# Changes to a nanobody against an Asticcacaulis THAP4-like protein

The target is the THAP4-like heme-binding beta-barrel domain-containing protein from Asticcacaulis.

Target sequence: MYVRAYRSALGLGLSLALMVSVAQPGQAQPAPRPETLQAGLSGRWSGYLEYRDYQSNEAFRLPMVSYMSVAPDTVTVTRLSSFDDGPQTGMVFITTTTLYGDTGATSAMFRKGRVVEVVTDQARVARAVDAVHWTVIFERDGVDGGQESHIRETETRDGDTLTRLKEVKPLGGEDSAYVFRNITVLSRAPSVP

Starting nanobody, numbered sequentially rather than by an antibody scheme: QVQLQESGGGLVQAGGSLRLSCAASGTIFRIDIIGWYRQAPGKQREWVAGINDSGHTSYADFVKGRFTISRDNAKNTVFLQMNSLKPEDTAVYYCNRRDDFFFTTDDPWGKGTQVTVSS

Predicted structure:
Amino acid sequence: MYVRAYRSALGLGLSLALMVSVAQPGQAQPAPRPETLQAGLSGRWSGYLEYRDYQSNEAFRLPMVSYMSVAPDTVTVTRLSSFDDGPQTGMVFITTTTLYGDTGATSAMFRKGRVVEVVTDQARVARAVDAVHWTVIFERDGVDGGQESHIRETETRDGDTLTRLKEVKPLGGEDSAYVFRNITVLSRAPSVP
Amino acid sequence: QVQLQESGGGLVQAGGSLRLSCAASGTIFRIDIIGWYRQAPGKQREWVAGINDSGHTSYADFVKGRFTISRDNAKNTVFLQMNSLKPEDTAVYYCNRRDDFFFTTDDPWGKGTQVTVSS
Repeated sequence: MYVRAYRSALGLGLSLALMVSVAQPGQAQPAPRPETLQAGLSGRWSGYLEYRDYQSNEAFRLPMVSYMSVAPDTVTVTRLSSFDDGPQTGMVFITTTTLYGDTGATSAMFRKGRVVEVVTDQARVARAVDAVHWTVIFERDGVDGGQESHIRETETRDGDTLTRLKEVKPLGGEDSAYVFRNITVLSRAPSVP
Repeated sequence: QVQLQESGGGLVQAGGSLRLSCAASGTIFRIDIIGWYRQAPGKQREWVAGINDSGHTSYADFVKGRFTISRDNAKNTVFLQMNSLKPEDTAVYYCNRRDDFFFTTDDPWGKGTQVTVSS
């Protein structure tokens, strides 16, 4: 009768097995959290900020370095960025600290001589193949060049390359398409031996 | 720390011209964008024109062809040349530094400079 006691436990499982022909897709793995992917960026990154005047389409680049880190709380990510604004004006330093919540990301941005700016994005993972191949999209409404706008920032990691594209679309404007504002293009610095 | 001071406003007849100045008391970086804005009585502040460090300019549709923004880096000053002025251009004009690459909140505004266009 040991088989019957075991079959009684399997009997509950057998009832579920008879329903297997209509099995649901509830086996999908949950997408990783944005802050988990962002924490993987810890380290030194270097490259450039590119922007264009979209009337002339002339491209300009500022060399940049960014040191990225995650706080021990695992949900606060900091970027210490420096931009080479040329020999006449020197370095610009911008610090961004981002706190990730359930569906949003709140960032405080610091630059000498400016008021601290706080923005809240909706943050979502658009693609995650693995820890070093992913896309996170940040979206908010805000002001761009004096105009109320939809603002979208798309950050993509492909191995040791990281890009962050900023695009805007005017609220109630004539143009419903997103317009390029800038992109950062960074490469991860090699590990120190 | 950069401080921006507007000047050059005044009373002018319709069809006339004025030149506004925005003098900076500190370093204006190439990444910064300087813009002119205006606020008429009972209306919200609106963007008028902008210039980046490369000298590329942009204008609101309601002033295009009449206003010209320019920058003199040696004088650390941005100018707004306003031609063919209309009574509708009557407003307080402000300049402000904006880094719209990363920042979306306006910095504190100065006193501005009054432009009055009589018909």

All structures and binding changes here are computed predictions, not experimental observations.

## Candidate 1

F29T in CDR1 joins D100V and F102L in CDR3. The starting binder has no reliable placement, so the old contacts are unknown. Predicted affinity comes out far ahead, and this becomes the working design.

Thr29 rests against target Asp85 and Val92 and hydrogen-bonds to Arg111. Val100 meets target Tyr51 and makes a backbone hydrogen bond to Asn182, while Leu102 contacts target Ile94 and Met109. Removing a charge beside nonpolar surface plausibly helps, but the three changes share the credit.

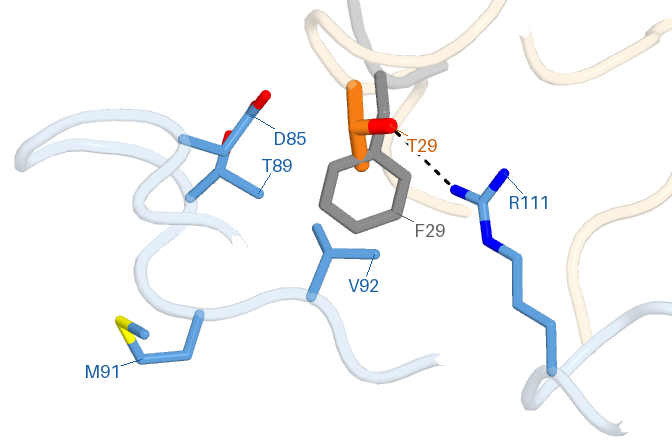
F29T near target Asp85, Val92 and Arg111, with the old side chain gray, the new one orange and target residues blue. In every panel, a dashed line is a polar contact in that particular model; only those that persist from model to model count as bonds in the text.

## Candidate 2

Y59F and F103L alter a CDR2 tyrosine that grazes target Gln55 and a CDR3 phenylalanine lying against target Met109, Arg114 and Glu117. With both introduced, the predicted verdict for binding is severe impairment. The binder cannot be placed reliably, and neither change can be singled out.

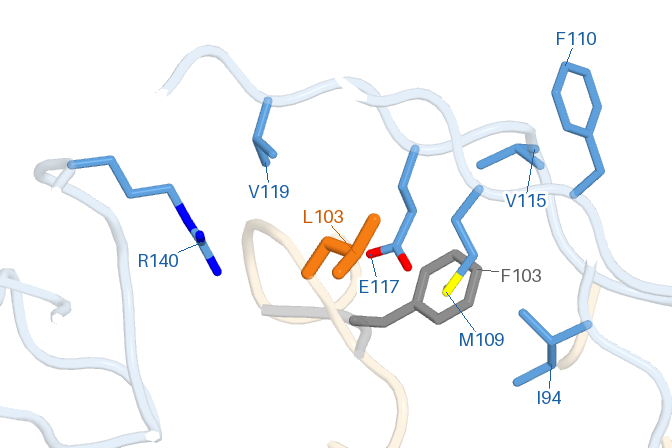
F103L near target Met109 and Glu117.

## Candidate 3

R98Y replaces a CDR3 arginine that forms a salt bridge with target Asp144. Calculations indicate that it strongly disfavors complex formation. No dependable complex emerges, perhaps because the charge pair is lost with nothing to compensate.

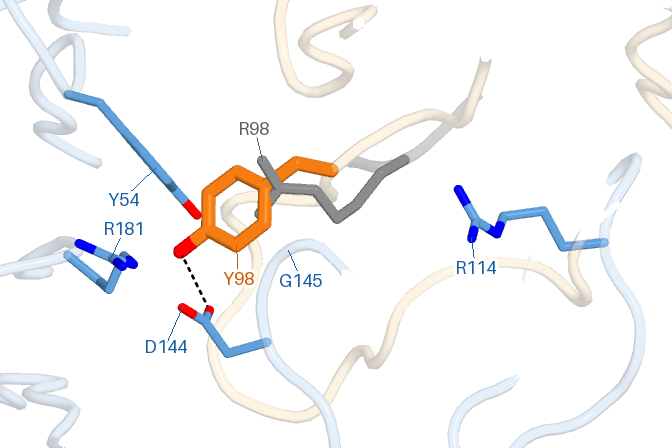
R98Y near target Asp144 and Gly145.

## Candidate 4

H56R replaces a CDR2 histidine resting on target Phe60, and F103G removes the ring that meets target Met109, Arg114 and Glu117. The mutant is expected to bind about as well as the working design, which stays.

Arg56 keeps the contact with target Phe60 and pairs with Glu58, while Gly103 only brushes target Val143 and Lys166. Binder Thr104 reaches target Glu117, and binder Asp106 takes over Asp107's salt bridge to target Arg114. These gains may offset the missing ring.

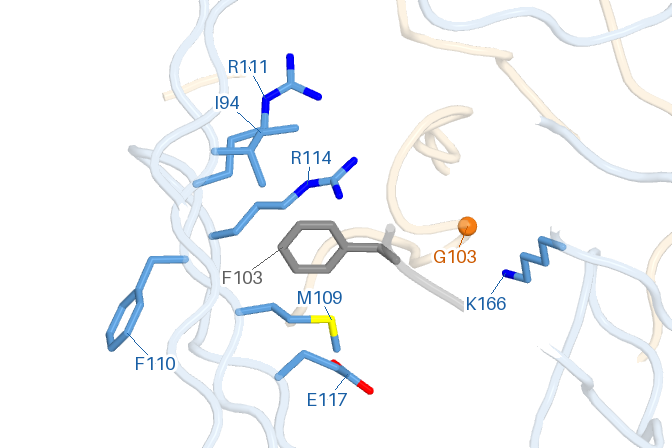
F103G near target Met109, Glu117 and Lys166.

## Candidate 5

H56R now comes alone, replacing the histidine on target Phe60. In the model, it strongly disfavors complex formation. The binding geometry is unresolved, so contacts offer no explanation, though the previous candidate suggests that tolerance of Arg56 depends on accompanying changes.

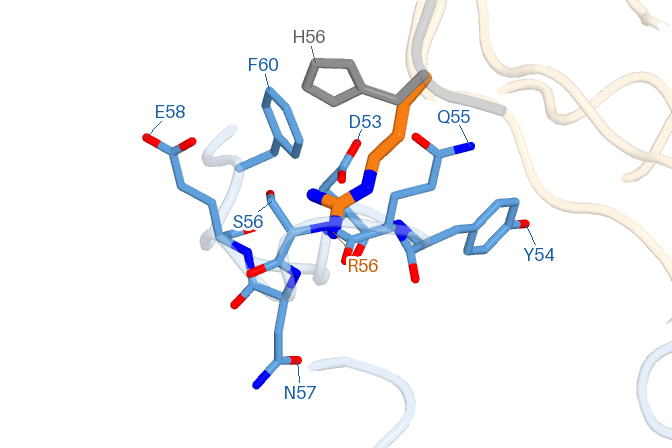
H56R laid onto the working design's pose, near target Glu58 and Phe60.

## Candidate 6

L102I swaps the CDR3 leucine on target Ile94 and Met109 for its isomer. The predicted effect on binding is highly unfavorable, with no trustworthy placement. Both residues are similarly nonpolar, so branching next to the backbone may be a poor fit here.

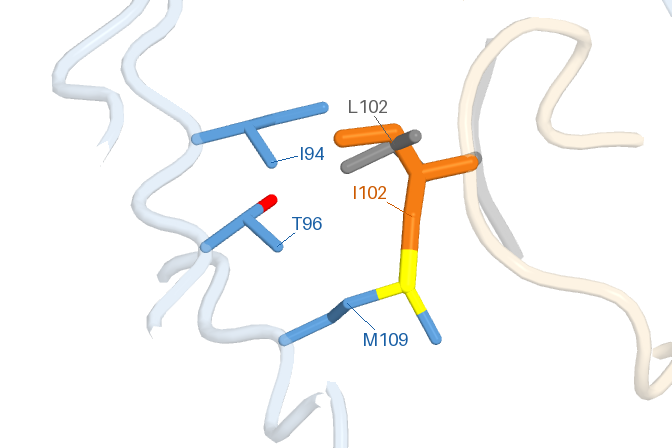
L102I near target Ile94, Thr96 and Met109.

## Candidate 7

I31G and D99K come together. Ile31 in CDR1 lies among target Leu62, Phe83, Val92, Ile94 and Arg111, and Asp99 in CDR3 pairs with target Arg114. Computed affinity falls far behind the working design's, with no clear binding mode. Lost nonpolar packing, a reversed charge beside arginine, or both could be responsible.

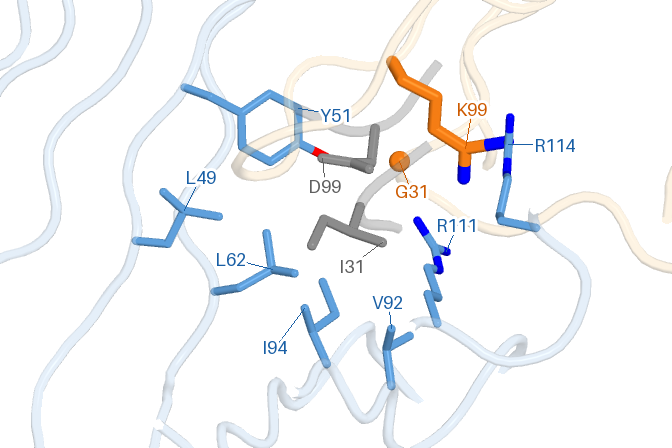
I31G and D99K near target Leu62, Ile94, Arg111 and Arg114.

## Candidate 8

I31L reshapes the same isoleucine in its largely nonpolar site. The predicted verdict for binding is essentially no change, and the working design keeps Ile31.

Leu31 retains target Phe83 and Arg111. Binder Thr27 and Asp32 gain bonds to target Arg114, while binder Phe101 trades target Asn182 and Thr184 for Met109. Adjustments nearby appear to accommodate an aliphatic residue of equal size.

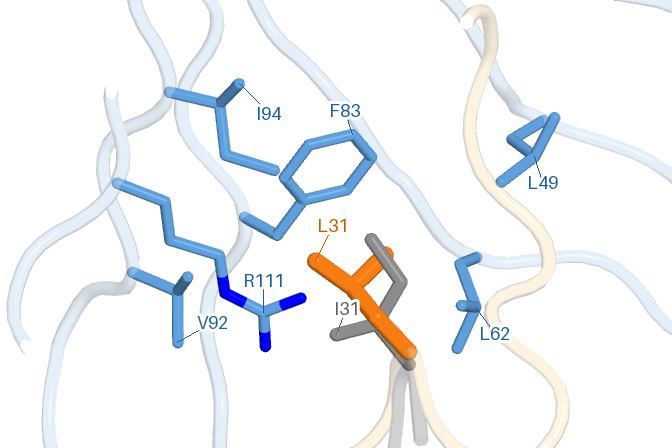
I31L near target Phe83, Ile94 and Arg111.

## Candidate 9

F101Y adds a hydroxyl to a CDR3 ring surrounded by target Leu49, Met64, Ser81, Phe83, Ile94 and Thr184. The old residue's backbone also bonds to target Asn182. Calculations indicate that the change strongly disfavors complex formation.

Tyr101 reaches target Arg111 but loses Met64, Ser81, Thr184 and Asn182, and binder Leu102 leaves target Ile94. The mostly nonpolar pocket probably accommodates the hydroxyl poorly.

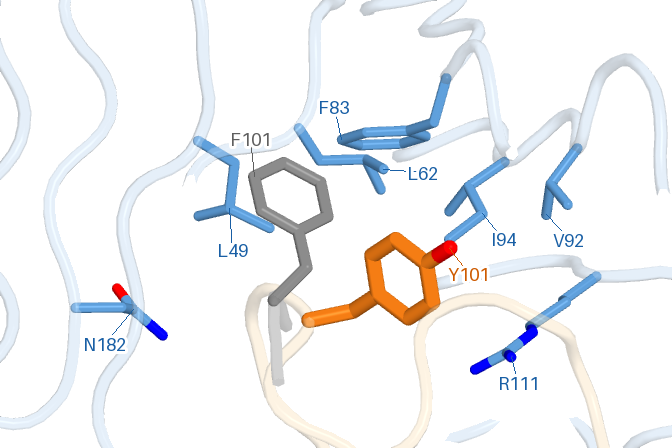
F101Y near target Leu49, Phe83 and Ile94.

## Candidate 10

H56R and F101Y, at target Phe60 and the pocket respectively, combine with T105N. Thr105 in CDR3 hydrogen-bonds to target Arg114 and Glu117 and touches Val143. The mutant is expected to bind far less avidly than the working design.

Arg56 pairs with target Glu58, and Asn105 bonds to target Asp144. Tyr101 again misses target Met64, Ser81, Thr184 and Asn182, a loss that the new polar contacts apparently cannot repay.

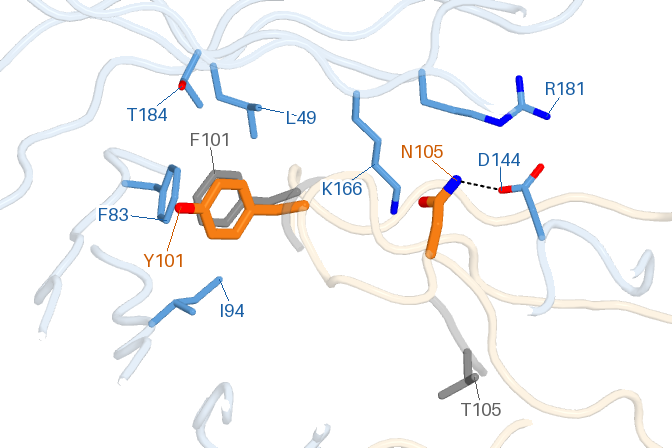
F101Y and T105N near target Leu49, Phe83 and Asp144.

## Candidate 11

R30K accompanies L102E. Arg30 in CDR1 leans on target Leu62 and Asp85, with a backbone hydrogen bond to the latter, while Leu102 covers target Ile94 and Met109. The pair is predicted to disfavor complex formation sharply. No credible arrangement results. A carboxylate on a nonpolar patch is a plausible cause, although R30K may contribute.

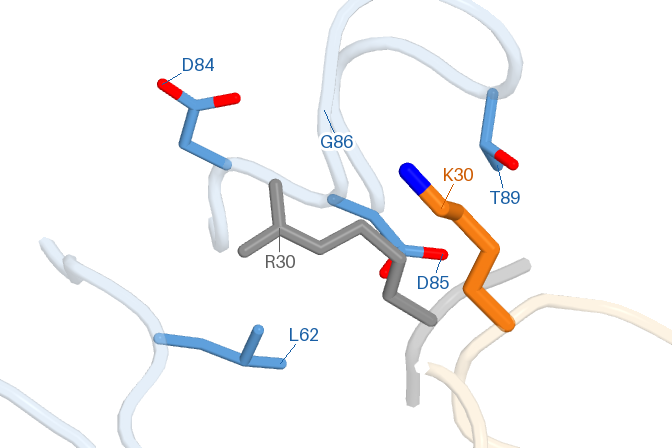
R30K near target Leu62 and Asp85.

## Candidate 12

R98Y returns alongside D106Y in CDR3. Arg98 pairs with target Asp144, whereas Asp106 only skims target Arg114 and Gly146. The predicted effect on binding is favorable, and both changes enter the working design.

Tyr98 hardly reaches target Asp144, but Tyr106 lies against target Arg111 and Arg114 and hydrogen-bonds to Arg111. Binder Phe103 gains target Asp144, Val168 and Arg181, while binder Asp99 and Asp107 lose their salt bridges to target Arg114. Since R98Y alone fares badly, D106Y appears decisive, perhaps because its ring suits the flat arginine groups. Whether it needs Tyr98 is untested.

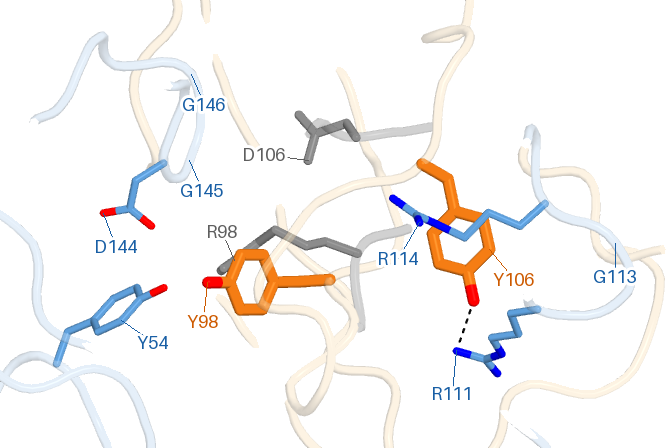
D106Y and R98Y near target Arg111, Arg114 and Asp144.

## Candidate 13

I33L alters a CDR1 isoleucine resting on target Tyr51. Against the updated working design, computed affinity comes out far behind.

Leu33 still meets that tyrosine, but binder Gln1, Thr27 and Ile31 lose target Gly113, Thr89 and Ile94, respectively. Isoleucine's shape may help seat the surrounding loop.

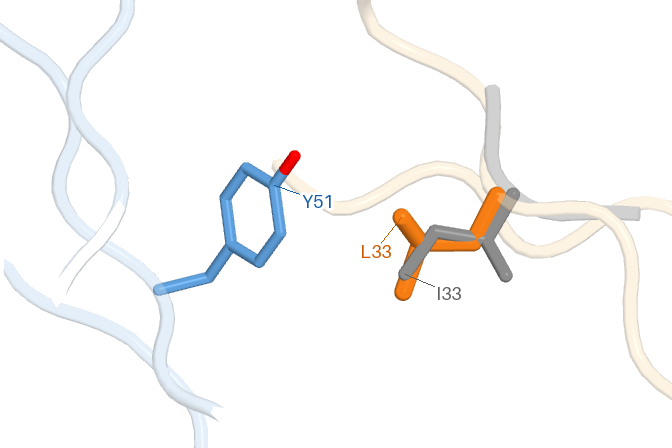
I33L beside target Tyr51.

## Candidate 14

D99T replaces an aspartate that now pairs with target Arg111. With it introduced, the modelled verdict for binding is heavy impairment.

Thr99 hydrogen-bonds to target Arg114 and the binder shifts, its Ile31 leaving target Ile94 and Arg111 and gaining Leu49. The negative charge probably helps hold the loops in register.

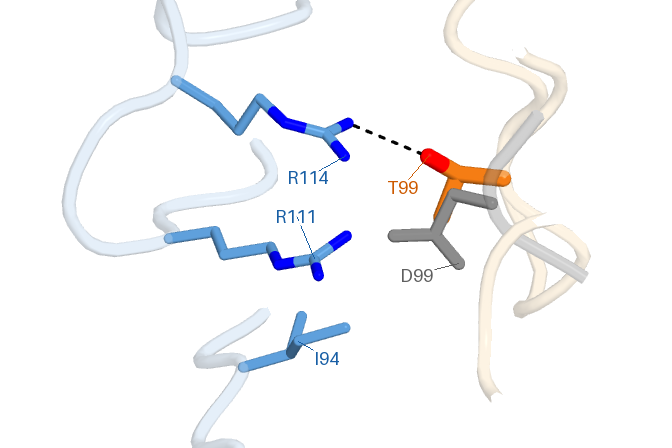
D99T near target Ile94, Arg111 and Arg114.

## Candidate 15

L102F restores the starting residue where leucine contacts target Ile94 and Met109 and makes a backbone hydrogen bond to Lys166. Calculations indicate that it disfavors complex formation.

Phe102 keeps those contacts, but binder Ser58 loses target Asp53 and binder Phe103 loses target Val168. The bulkier ring may nudge the binder out of position.

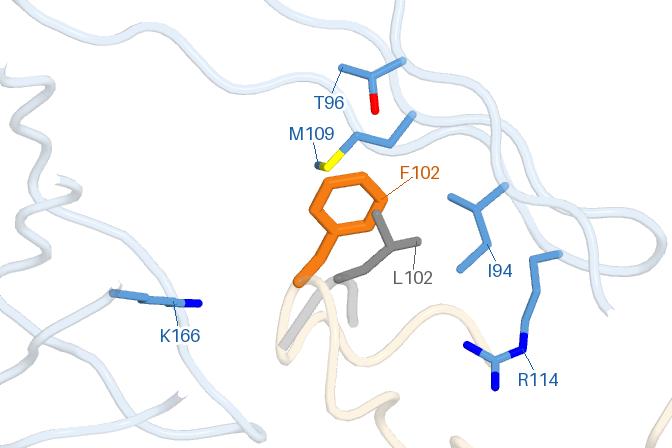
L102F near target Ile94, Met109 and Lys166.

## Candidate 16

S58R replaces the CDR2 serine that hydrogen-bonds to target Asp53. The mutant is expected to bind much less avidly than the working design.

Arg58 lies on target Tyr54 without pairing with the aspartate. Binder His56 also loses target Asp53, and binder Ile31 loses target Ile94 and Arg111. Arginine seems too long here despite its complementary charge.

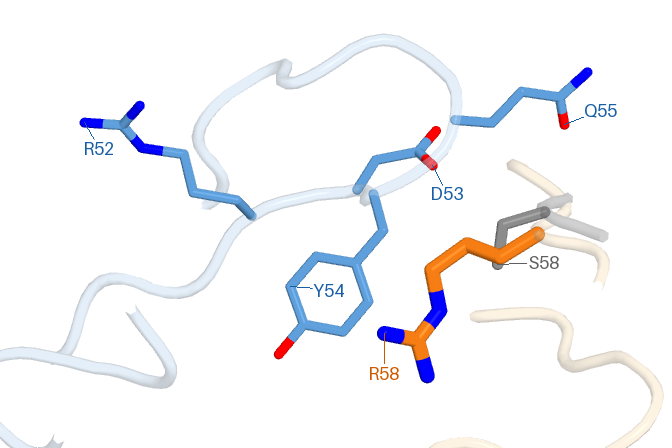
S58R near target Asp53 and Tyr54.

## Candidate 17

R30I replaces the CDR1 arginine that now contacts target Asp85 through packing and a backbone hydrogen bond. The change is predicted to favor complex formation and is carried forward.

Ile30 preserves both interactions and adds target Leu62, which probably suits a nonpolar neighbor. Binder Ile31 gains target Val92 and framework Gln44 gains target Gln147 and Glu148, although binder Thr29 leaves target Asp85.

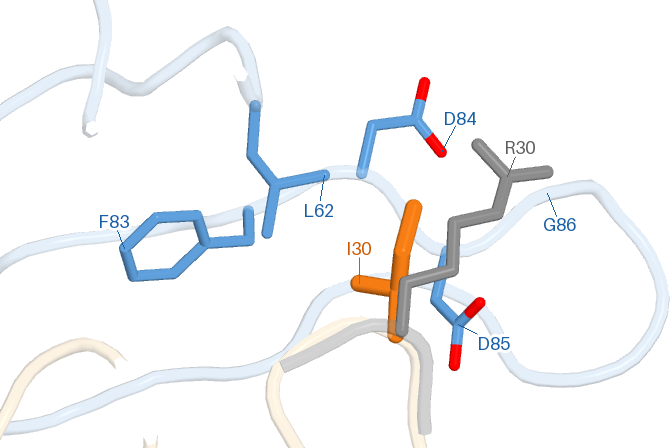
R30I near target Leu62 and Asp85.

## The final design and what the target wants

Candidate 17 is the best overall, with predicted binding far better than the start. It carries F29T, R30I, R98Y, D100V, F102L and D106Y.

Final sequence: QVQLQESGGGLVQAGGSLRLSCAASGTITIIDIIGWYRQAPGKQREWVAGINDSGHTSYADFVKGRFTISRDNAKNTVFLQMNSLKPEDTAVYYCNRYDVFLFTTYDPWGKGTQVTVSS

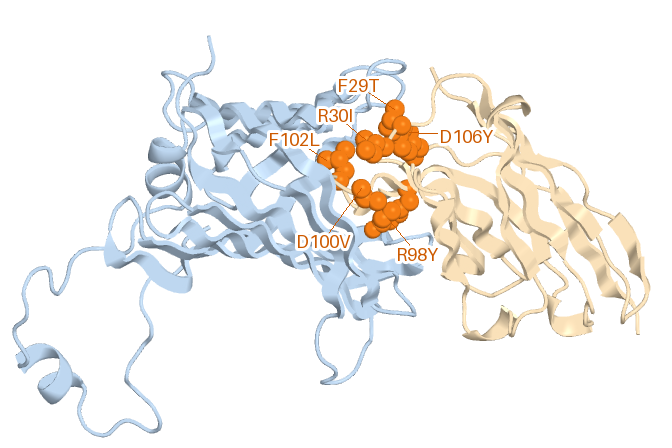
The final complex, with the target pale blue, the binder pale orange and side chains that differ from the start as orange spheres.

The predictions favor closely fitted nonpolar side chains across target Leu49, Tyr51, Leu62, Phe83, Ile94 and Met109. On the binder, that means phenylalanine at 101, leucine at 102, isoleucine at 30 and 33, and isoleucine or leucine at 31. Binder Thr29 and Val100 border this core, though their separate contributions are unknown.

Around the core, the predictions favor binder Asp99 and Tyr106 facing target Arg111, with the tyrosine also covering target Arg114, and binder His56 and Ser58 hydrogen-bonding to target Asp53.

They disfavor a hydroxyl on the binder's ring at 101, altered branching at 33 or 102, extra bulk at 58 or 102, and loss of the charge at 99. H56R and R98Y are also disfavored alone but tolerated in particular combinations, so each needs judging together with its accompanying changes.